Q: The target is a HEPN domain-containing protein from Actinomycetes, with this sequence: MVAKAASKKLGSARESKADKVTTLTADKAVEQGRRAKAKQFLRVTEDVRELSDEEDVRNAVVTLYVHAGIAAADAICAAAVGKHAKGHSHQDAVTLLASVDKQASSSLNVLLGMKTRAGYGHDPISKSQLARAEKAARALVDKASF

The starting minibinder is: QLEELISLLEQVADAKVVFEKYKDRGDDNADQAFITFIDVISQALNVAEDMVDKLEKELAAGDGGNVGEKKAALKILTDLIATLLALQEYLAQ

Predicted complex (target, then binder):
């Protein structure tokens, strides 16, 4: 049986997490596009790391892991509930994903907690933070691939 | 940096109490307790990791002052990070 069709109910009296979080409707094309984008970011990140001294590229690499993870999270939500979080709200994106997969939501929280730091270069990314970002991004992309 | 870390660790402790209270209820309070808890753990990790990175760079640069104190602080921070990572892993289940 197609397992997720029953998760959408017309006229639900109970407020769902999807209804409390600003979302965008996501169809199969969005799911597949986000999945492909996640894999592309992960591959580019691996190529950059192979060709570069780590200290020179940490912020860029973490930024790419963040993008891979966000795309993967969108794919997971699209697959599960036909929606994904809108925009830049850290808590809204994690909250939506938590309603689907708490393990994935923890990984996304790790990445979103680093997003501003990695993107601005104002606070340098540590080697420990890079390792956590890598682990989180790979976990999300793996989950989005199924 | 130290004051920020202490404040965040207090928030981790408070969030843990709330999370344990609600974790088995399957309601909005349980969901919010979970989100708050993972968020404060991540913030504490970021600050502690910043402090570790700074101390490691100071020790590597050969700053001779307070080497023993810096190594002791590094051990405390490293142990704290391990504890926070274990907490994060627990919540990922």
């Amino acid at each position: 049986m197609v397992a997720k069709a029953a998760s959408k109910k017309l006229g639900s009296a109970r407020e769902s997490k999807a209804d409390k979080v600003t979302t965008l409707t996501a169809d199969k094309a969005v799911e597949q596009g986000r999945r492909a984008k996640a894999k592309q970011f992960l591959r580019v990140t691996e190529d950059v790391r192979e060709l570069s001294d780590e200290e020179d590229v940490r912020n860029a690499v973490v930024t790419l892991y963040v993008h891979a993870g966000i795309a993967a999270a969108d794919a997971i939500c699209a697959a599960a509930v036909g929606k994904h979080a809108k925009g830049h709200s850290h808590q809204d994106a994690v909250t939506l994903l938590a309603s689907v997969d708490k393990q994935a939501s923890s990984s996304l929280n790790v990445l979103l907690g680093m997003k501003t730091r990695a993107g601005y270069g104002h606070d340098p990314i540590s080697k420990s933070q890079l390792a956590r970002a890598e682990k989180a991004a790979r976990a999300l992309v793996d989950k989005a691939s199924f | 940096q130290l004051e920020e870390l202490i404040s965040l660790l207090e928030q981790v402790a408070d969030a843990k109490v709330v999370f344990e209270k609600y974790k088995d209820r399957g309601d909005d309070n349980a969901d919010q307790a979970f989100i708050t808890f993972i968020d404060v753990i991540s913030q504490a990790l970021n600050v502690a990791e910043d402090m570790v990175d700074k101390l490691e760079k100071e020790l590597a640069a050969g700053d001779g002052g307070n080497v023993g104190e810096k190594k002791a602080a590094l051990k405390i921070l490293t142990d704290l990070i391990a504890t926070l990572l274990a907490l994060q892993e627990y919540l990922a289940q």

A: All structures and binding outcomes here come from computation, not experiment.

Q: What does D28E do to the binder in the first trial?

A: It ranks about level with the start, which remains the reference, the best design so far. D28, on binder helix 2, only grazes target K17, and the longer glutamate finds no lasting contact.

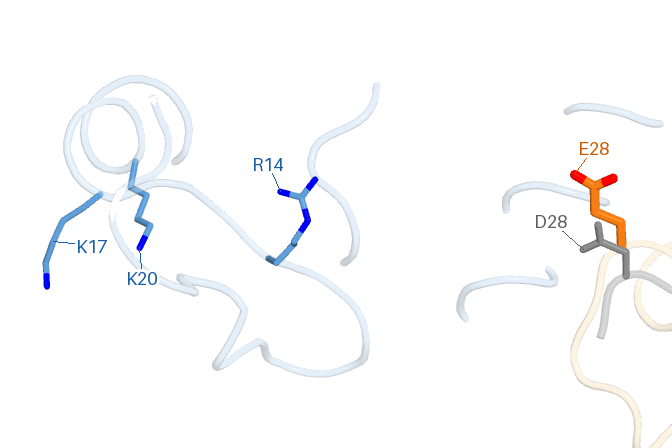
D28E near target R14, K17 and K20, with the old side chain gray, the new one orange and target residues blue. Throughout, dashed lines are the polar contacts of just the one model drawn; a bond that most other predictions lack is treated as absent in the text.

Q: And the same replacement further along helix 2, D53E?

A: Predicted affinity hardly moves, so the reference stands. Glutamate still rests against target S126 and reaches target R58 for a salt bridge. Binder E49 loses its hydrogen bond to target S128, however, which may offset the gain.

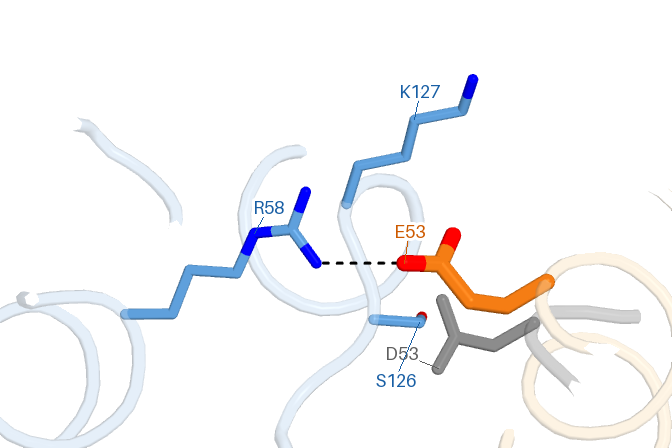
D53E with target R58, S126 and K127.

Q: How does L85D fare, on helix 3?

A: Its rank is about the same, and it is not kept. Leucine lies against target R132, whereas aspartate only brushes it, forming no salt bridge despite the complementary charge. That packing seems to contribute little.

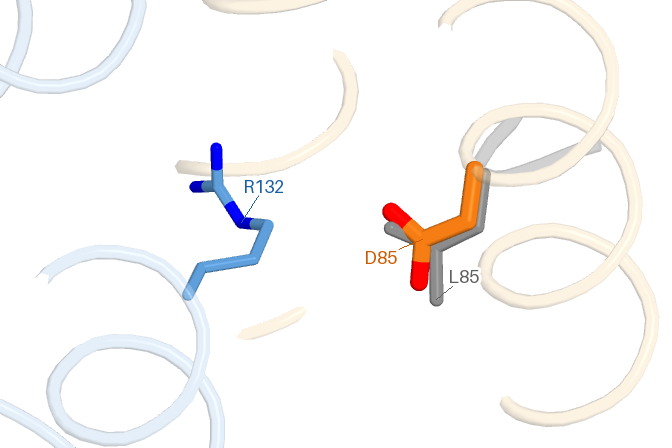
L85D beside target R132.

Q: What about N46I, in the middle of helix 2?

A: Predicted binding is essentially unchanged, and N46 stays. Asparagine has a hydrogen bond to target R132 and a backbone hydrogen bond with target Q129. Isoleucine keeps the backbone bond and swaps the other for packing against target R117, apparently an even trade.

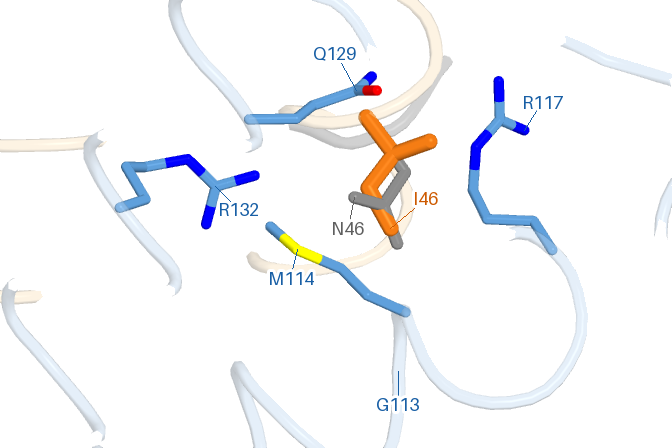
N46I among target G113, M114, R117, Q129 and R132.

Q: And N46H?

A: This replacement is predicted to impair binding and is dropped. The variant cannot be placed reliably on the target, so its contacts are unknown. Since isoleucine is tolerated without the bond to target R132, the trouble may be the shape of the histidine ring.

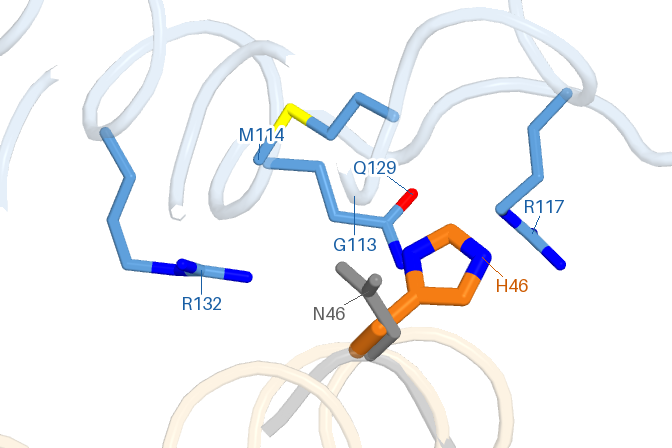
N46H laid onto the reference pose, with target G113, M114, R117, Q129 and R132.

Q: What happens with D31I, early in helix 2?

A: Predicted affinity rises, making this the new reference. Aspartate scarcely reaches target K102, while isoleucine settles against target S99. Binder I35 also gains packing with target A98, and binder D39 a hydrogen bond to target N109. A nonpolar side chain probably seats this end of the helix better against the small target residues there.

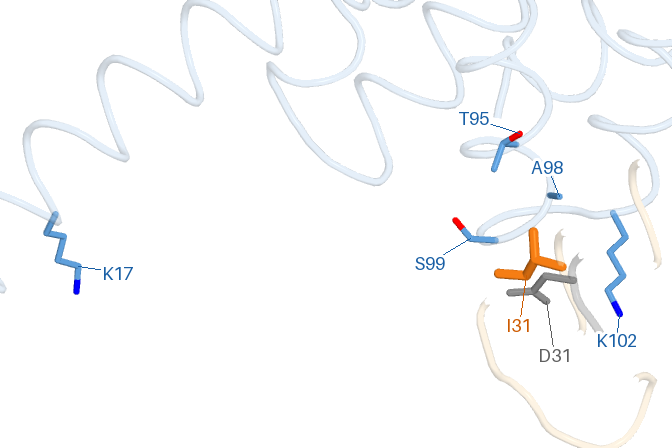
D31I with target K17, T95, A98, S99 and K102.

Q: With I31 in place, what does I38Y do?

A: It ranks far lower, so I38 stays. In the reference, this helix 2 isoleucine fits against target S106 and N109. The tyrosine variant has no dependable binding pose, perhaps because the large ring lacks room between the helices.

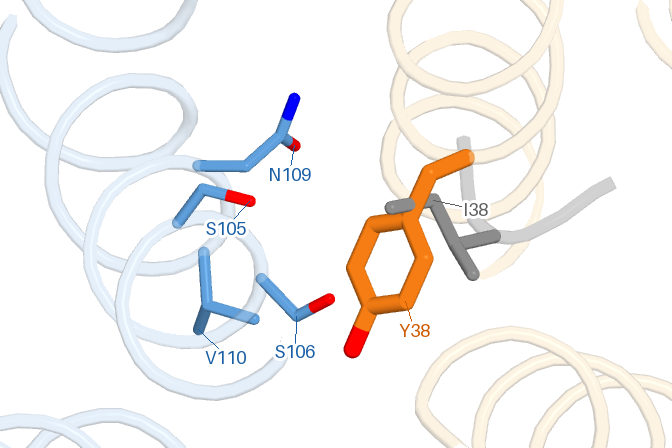
I38Y facing target S105, S106, N109 and V110.

Q: Back at binder position 46, how does N46T compare?

A: Predicted affinity holds steady, and the reference is unchanged. Threonine, also small and polar, reproduces asparagine's backbone hydrogen bond with target Q129 and its hydrogen bond to target R132, which plausibly explains the tie.

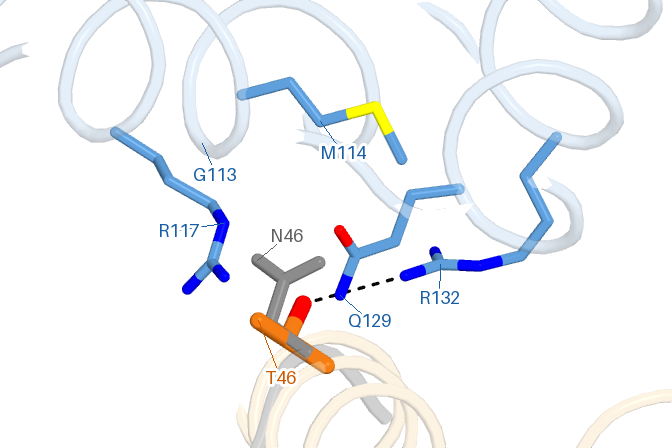
N46T among target G113, M114, R117, Q129 and R132.

Q: What comes of I35V, also on helix 2?

A: It is predicted to improve binding and joins D31I in the reference. Isoleucine touches target V94, T95 and A98. Valine, one carbon smaller, keeps V94 and T95, while binder I31 takes over the contact with A98. The trimming may let these neighboring side chains share the surface more comfortably.

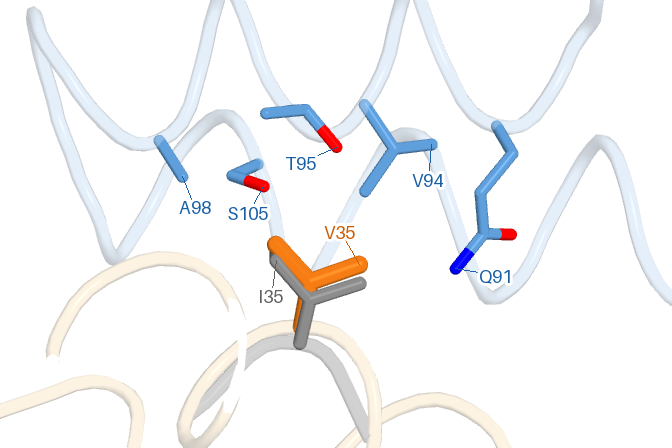
I35V with target Q91, V94, T95, A98 and S105.

Q: And E49S, further along that helix?

A: Predicted affinity falls sharply, and E49 is retained. Glutamate lies against target S128, Q129 and R132, with a hydrogen bond to S128 and a salt bridge to R132. No trustworthy pose emerges with serine, which is presumably unable to do that work without the length or the charge.

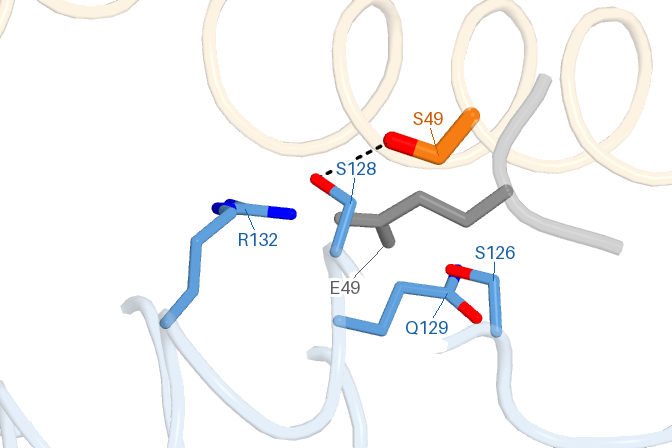
E49S near target S126, S128, Q129 and R132.

Q: What if two earlier replacements come together, as D53E/L85D?

A: The pair ranks higher, and both are carried forward. Binder E53 again adds a salt bridge to target R58 while staying against S126, and binder D85 gives up most of leucine's contact with target R132. Elsewhere, binder E56 gains a salt bridge to target K127, and binder I31 leaves target A98.

The added charge pairing may help, but neither replacement can take the credit. Each is neutral alone in the starting design, and neither is tried alone alongside I31 and V35.

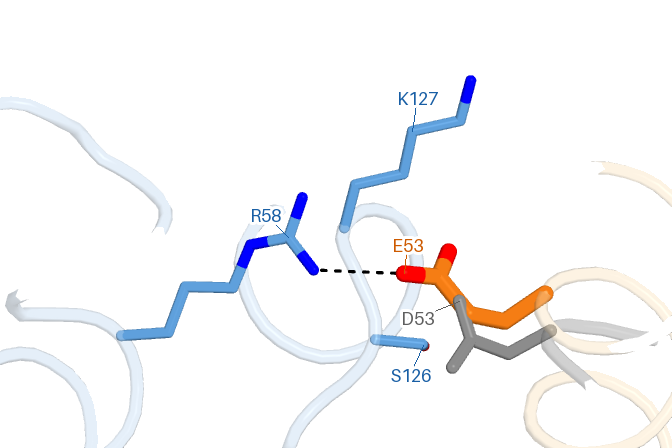
D53E, from the paired replacement, with target R58, S126 and K127.

Q: How does A92D do, at the end of helix 3?

A: It ranks about even with the reference and is set aside. Aspartate keeps alanine's contact with target Q103 and adds a hydrogen bond to target S106, as does binder Q88. Binder I38 gains a backbone hydrogen bond with target N109, but binder D39 and S42 lose their bonds to it, and binder E49 its bond to target S128. The changes appear to cancel.

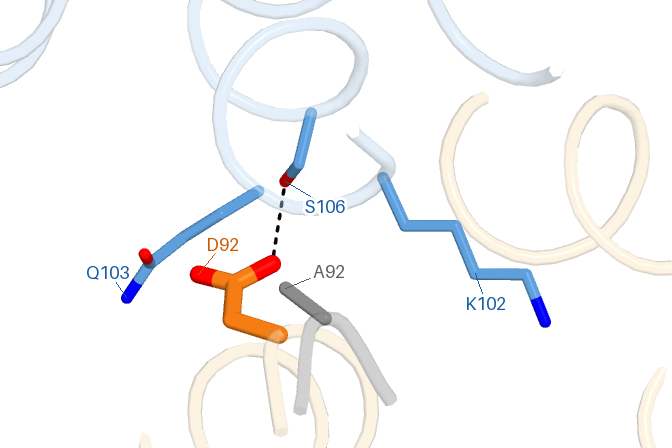
A92D beside target K102, Q103 and S106.

Q: And A92V?

A: Valine is predicted to improve binding and enters the reference. Where alanine meets only target Q103, valine also reaches target K102, although binder I38 loses its packing with target N109. The extra nonpolar surface likely suits the hydrocarbon portions of lysine and glutamine.

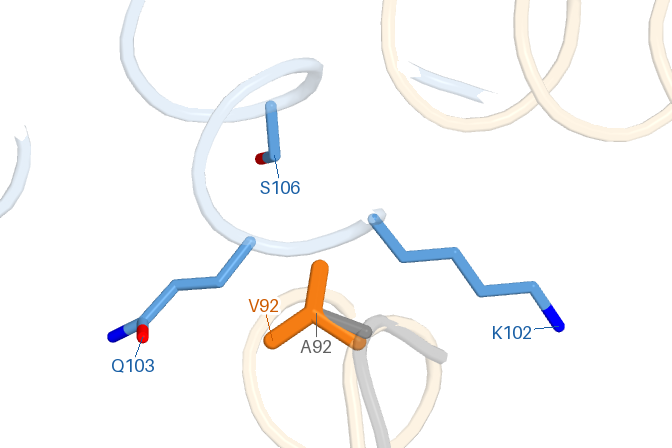
A92V beside target K102, Q103 and S106.

Q: What does E89R do, one turn back on helix 3?

A: It ranks much lower and is discarded. Glutamate forms a salt bridge with target K135. The arginine variant's placement is uncertain, but turning that attraction into repulsion between positive charges is a likely cause.

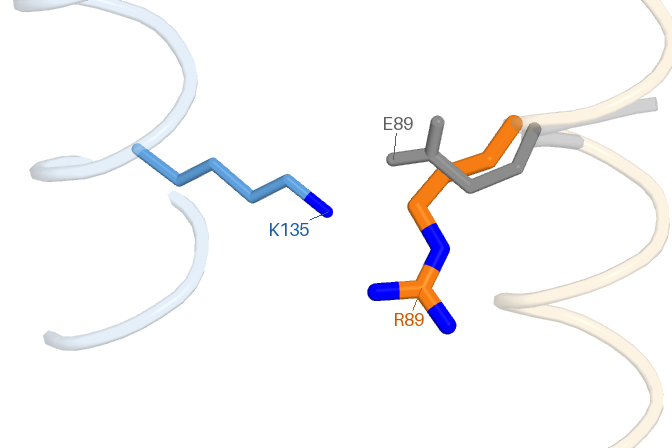
E89R laid onto the reference pose, with target K135.

Q: How about D39N, on helix 2?

A: Predicted affinity falls steeply, so D39 stays. Both side chains hydrogen-bond to target N109, so the local contact does not explain it. Binder I38 even gains contacts with N109, and binder E53 a hydrogen bond to the backbone of target K127. However, target R132 loses its hydrogen bond from binder N46 and its packing with binder E49. Those losses, or the missing negative charge, may be responsible.

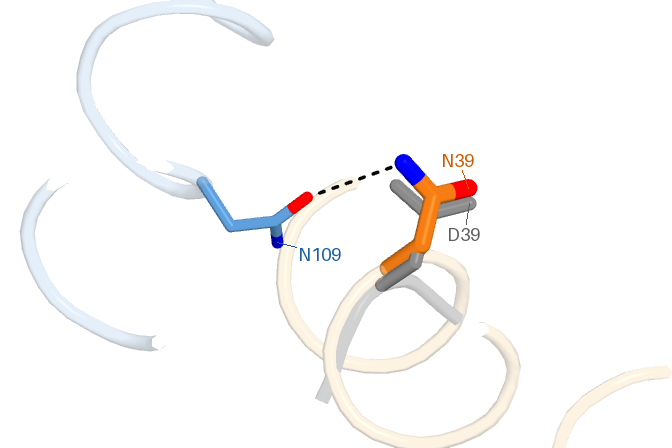
D39N next to target N109.

Q: What is the outcome of E53V?

A: It is predicted to impair binding severely, and the reference keeps E53. Valine cannot form the salt bridge to target R58 and only skims target S126. Binder N46 also loses its bonds with target Q129 and R132. New packing of binder V35 against target T95 and a salt bridge from binder D85 to target R132 evidently do not compensate. Since aspartate serves here without the R58 bridge, the position may need an acidic or polar group more than that particular contact.

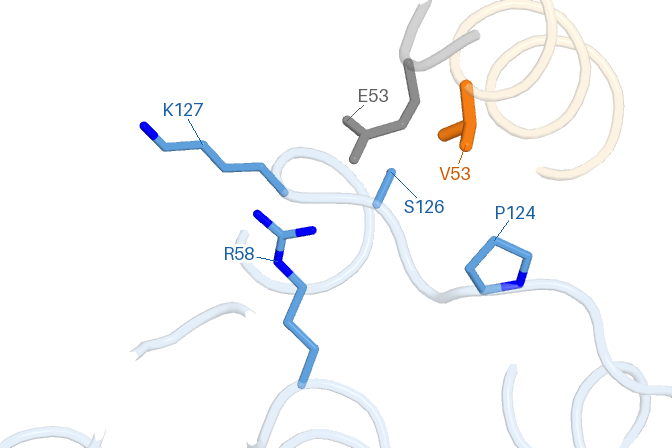
E53V with target R58, P124, S126 and K127.

Q: And I38S?

A: This variant ranks far lower and is not adopted. Serine trades isoleucine's packing against target S106 for a hydrogen bond to target N109, while binder D39 loses its own bond to N109 and binder F34 picks up target S105. Taken with the tyrosine trial, this suggests a need for a nonpolar side chain of moderate size.

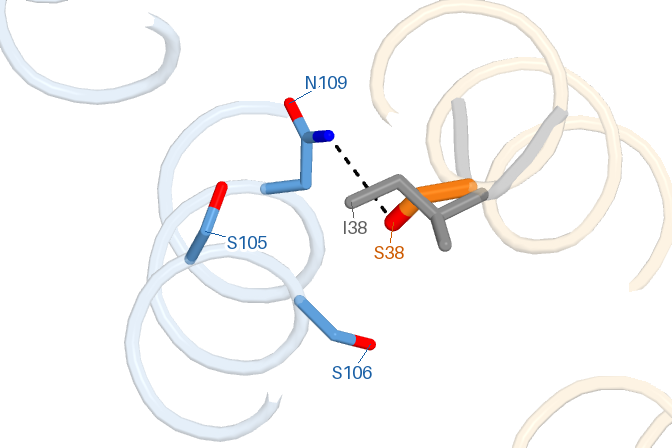
I38S facing target S105, S106 and N109.

Q: Which design is best overall?

A: The one carrying D31I/I35V/D53E/L85D/A92V, which ranks far higher than the start and has a confidently predicted interface: QLEELISLLEQVADAKVVFEKYKDRGDDNAIQAFVTFIDVISQALNVAEDMVEKLEKELAAGDGGNVGEKKAALKILTDLIATLDALQEYLVQ

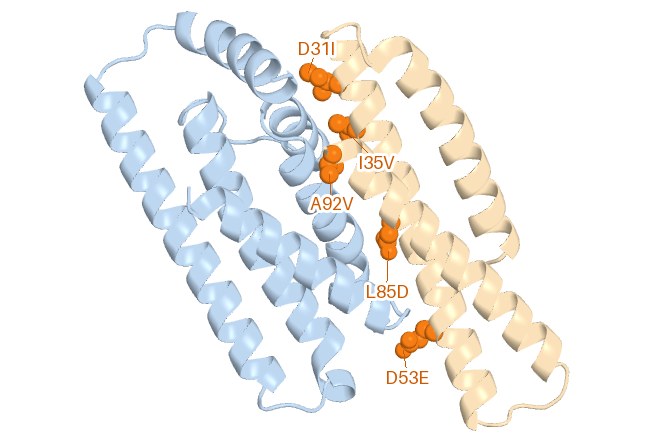
The whole complex, with the target pale blue, the binder pale orange and side chains that differ from the start as orange spheres.

Q: What does this target want from a binder?

A: The predictions favor modest nonpolar side chains along the target helix running from V94 to S106. Binder I31, V35, I38 and V92 supply them, alongside the aromatic F34, while binder D39 and S42 hydrogen-bond to target N109.

Against the target's basic residues, they favor acids: binder E49 pairs with target R132, and likewise D50 with R117, E53 with R58, E56 with K127 and E89 with K135. Binder L45 adds packing against target R132. Binder positions 34, 42, 45, 50 and 56 are never varied, so their roles rest on modelled contacts alone.

The binder has some freedom at 28 and 85, and position 46 accepts asparagine, threonine or isoleucine. The predictions argue against histidine at 46, tyrosine or serine at 38, reversing the charge at 89, and giving up the acids at 39, 49 or 53.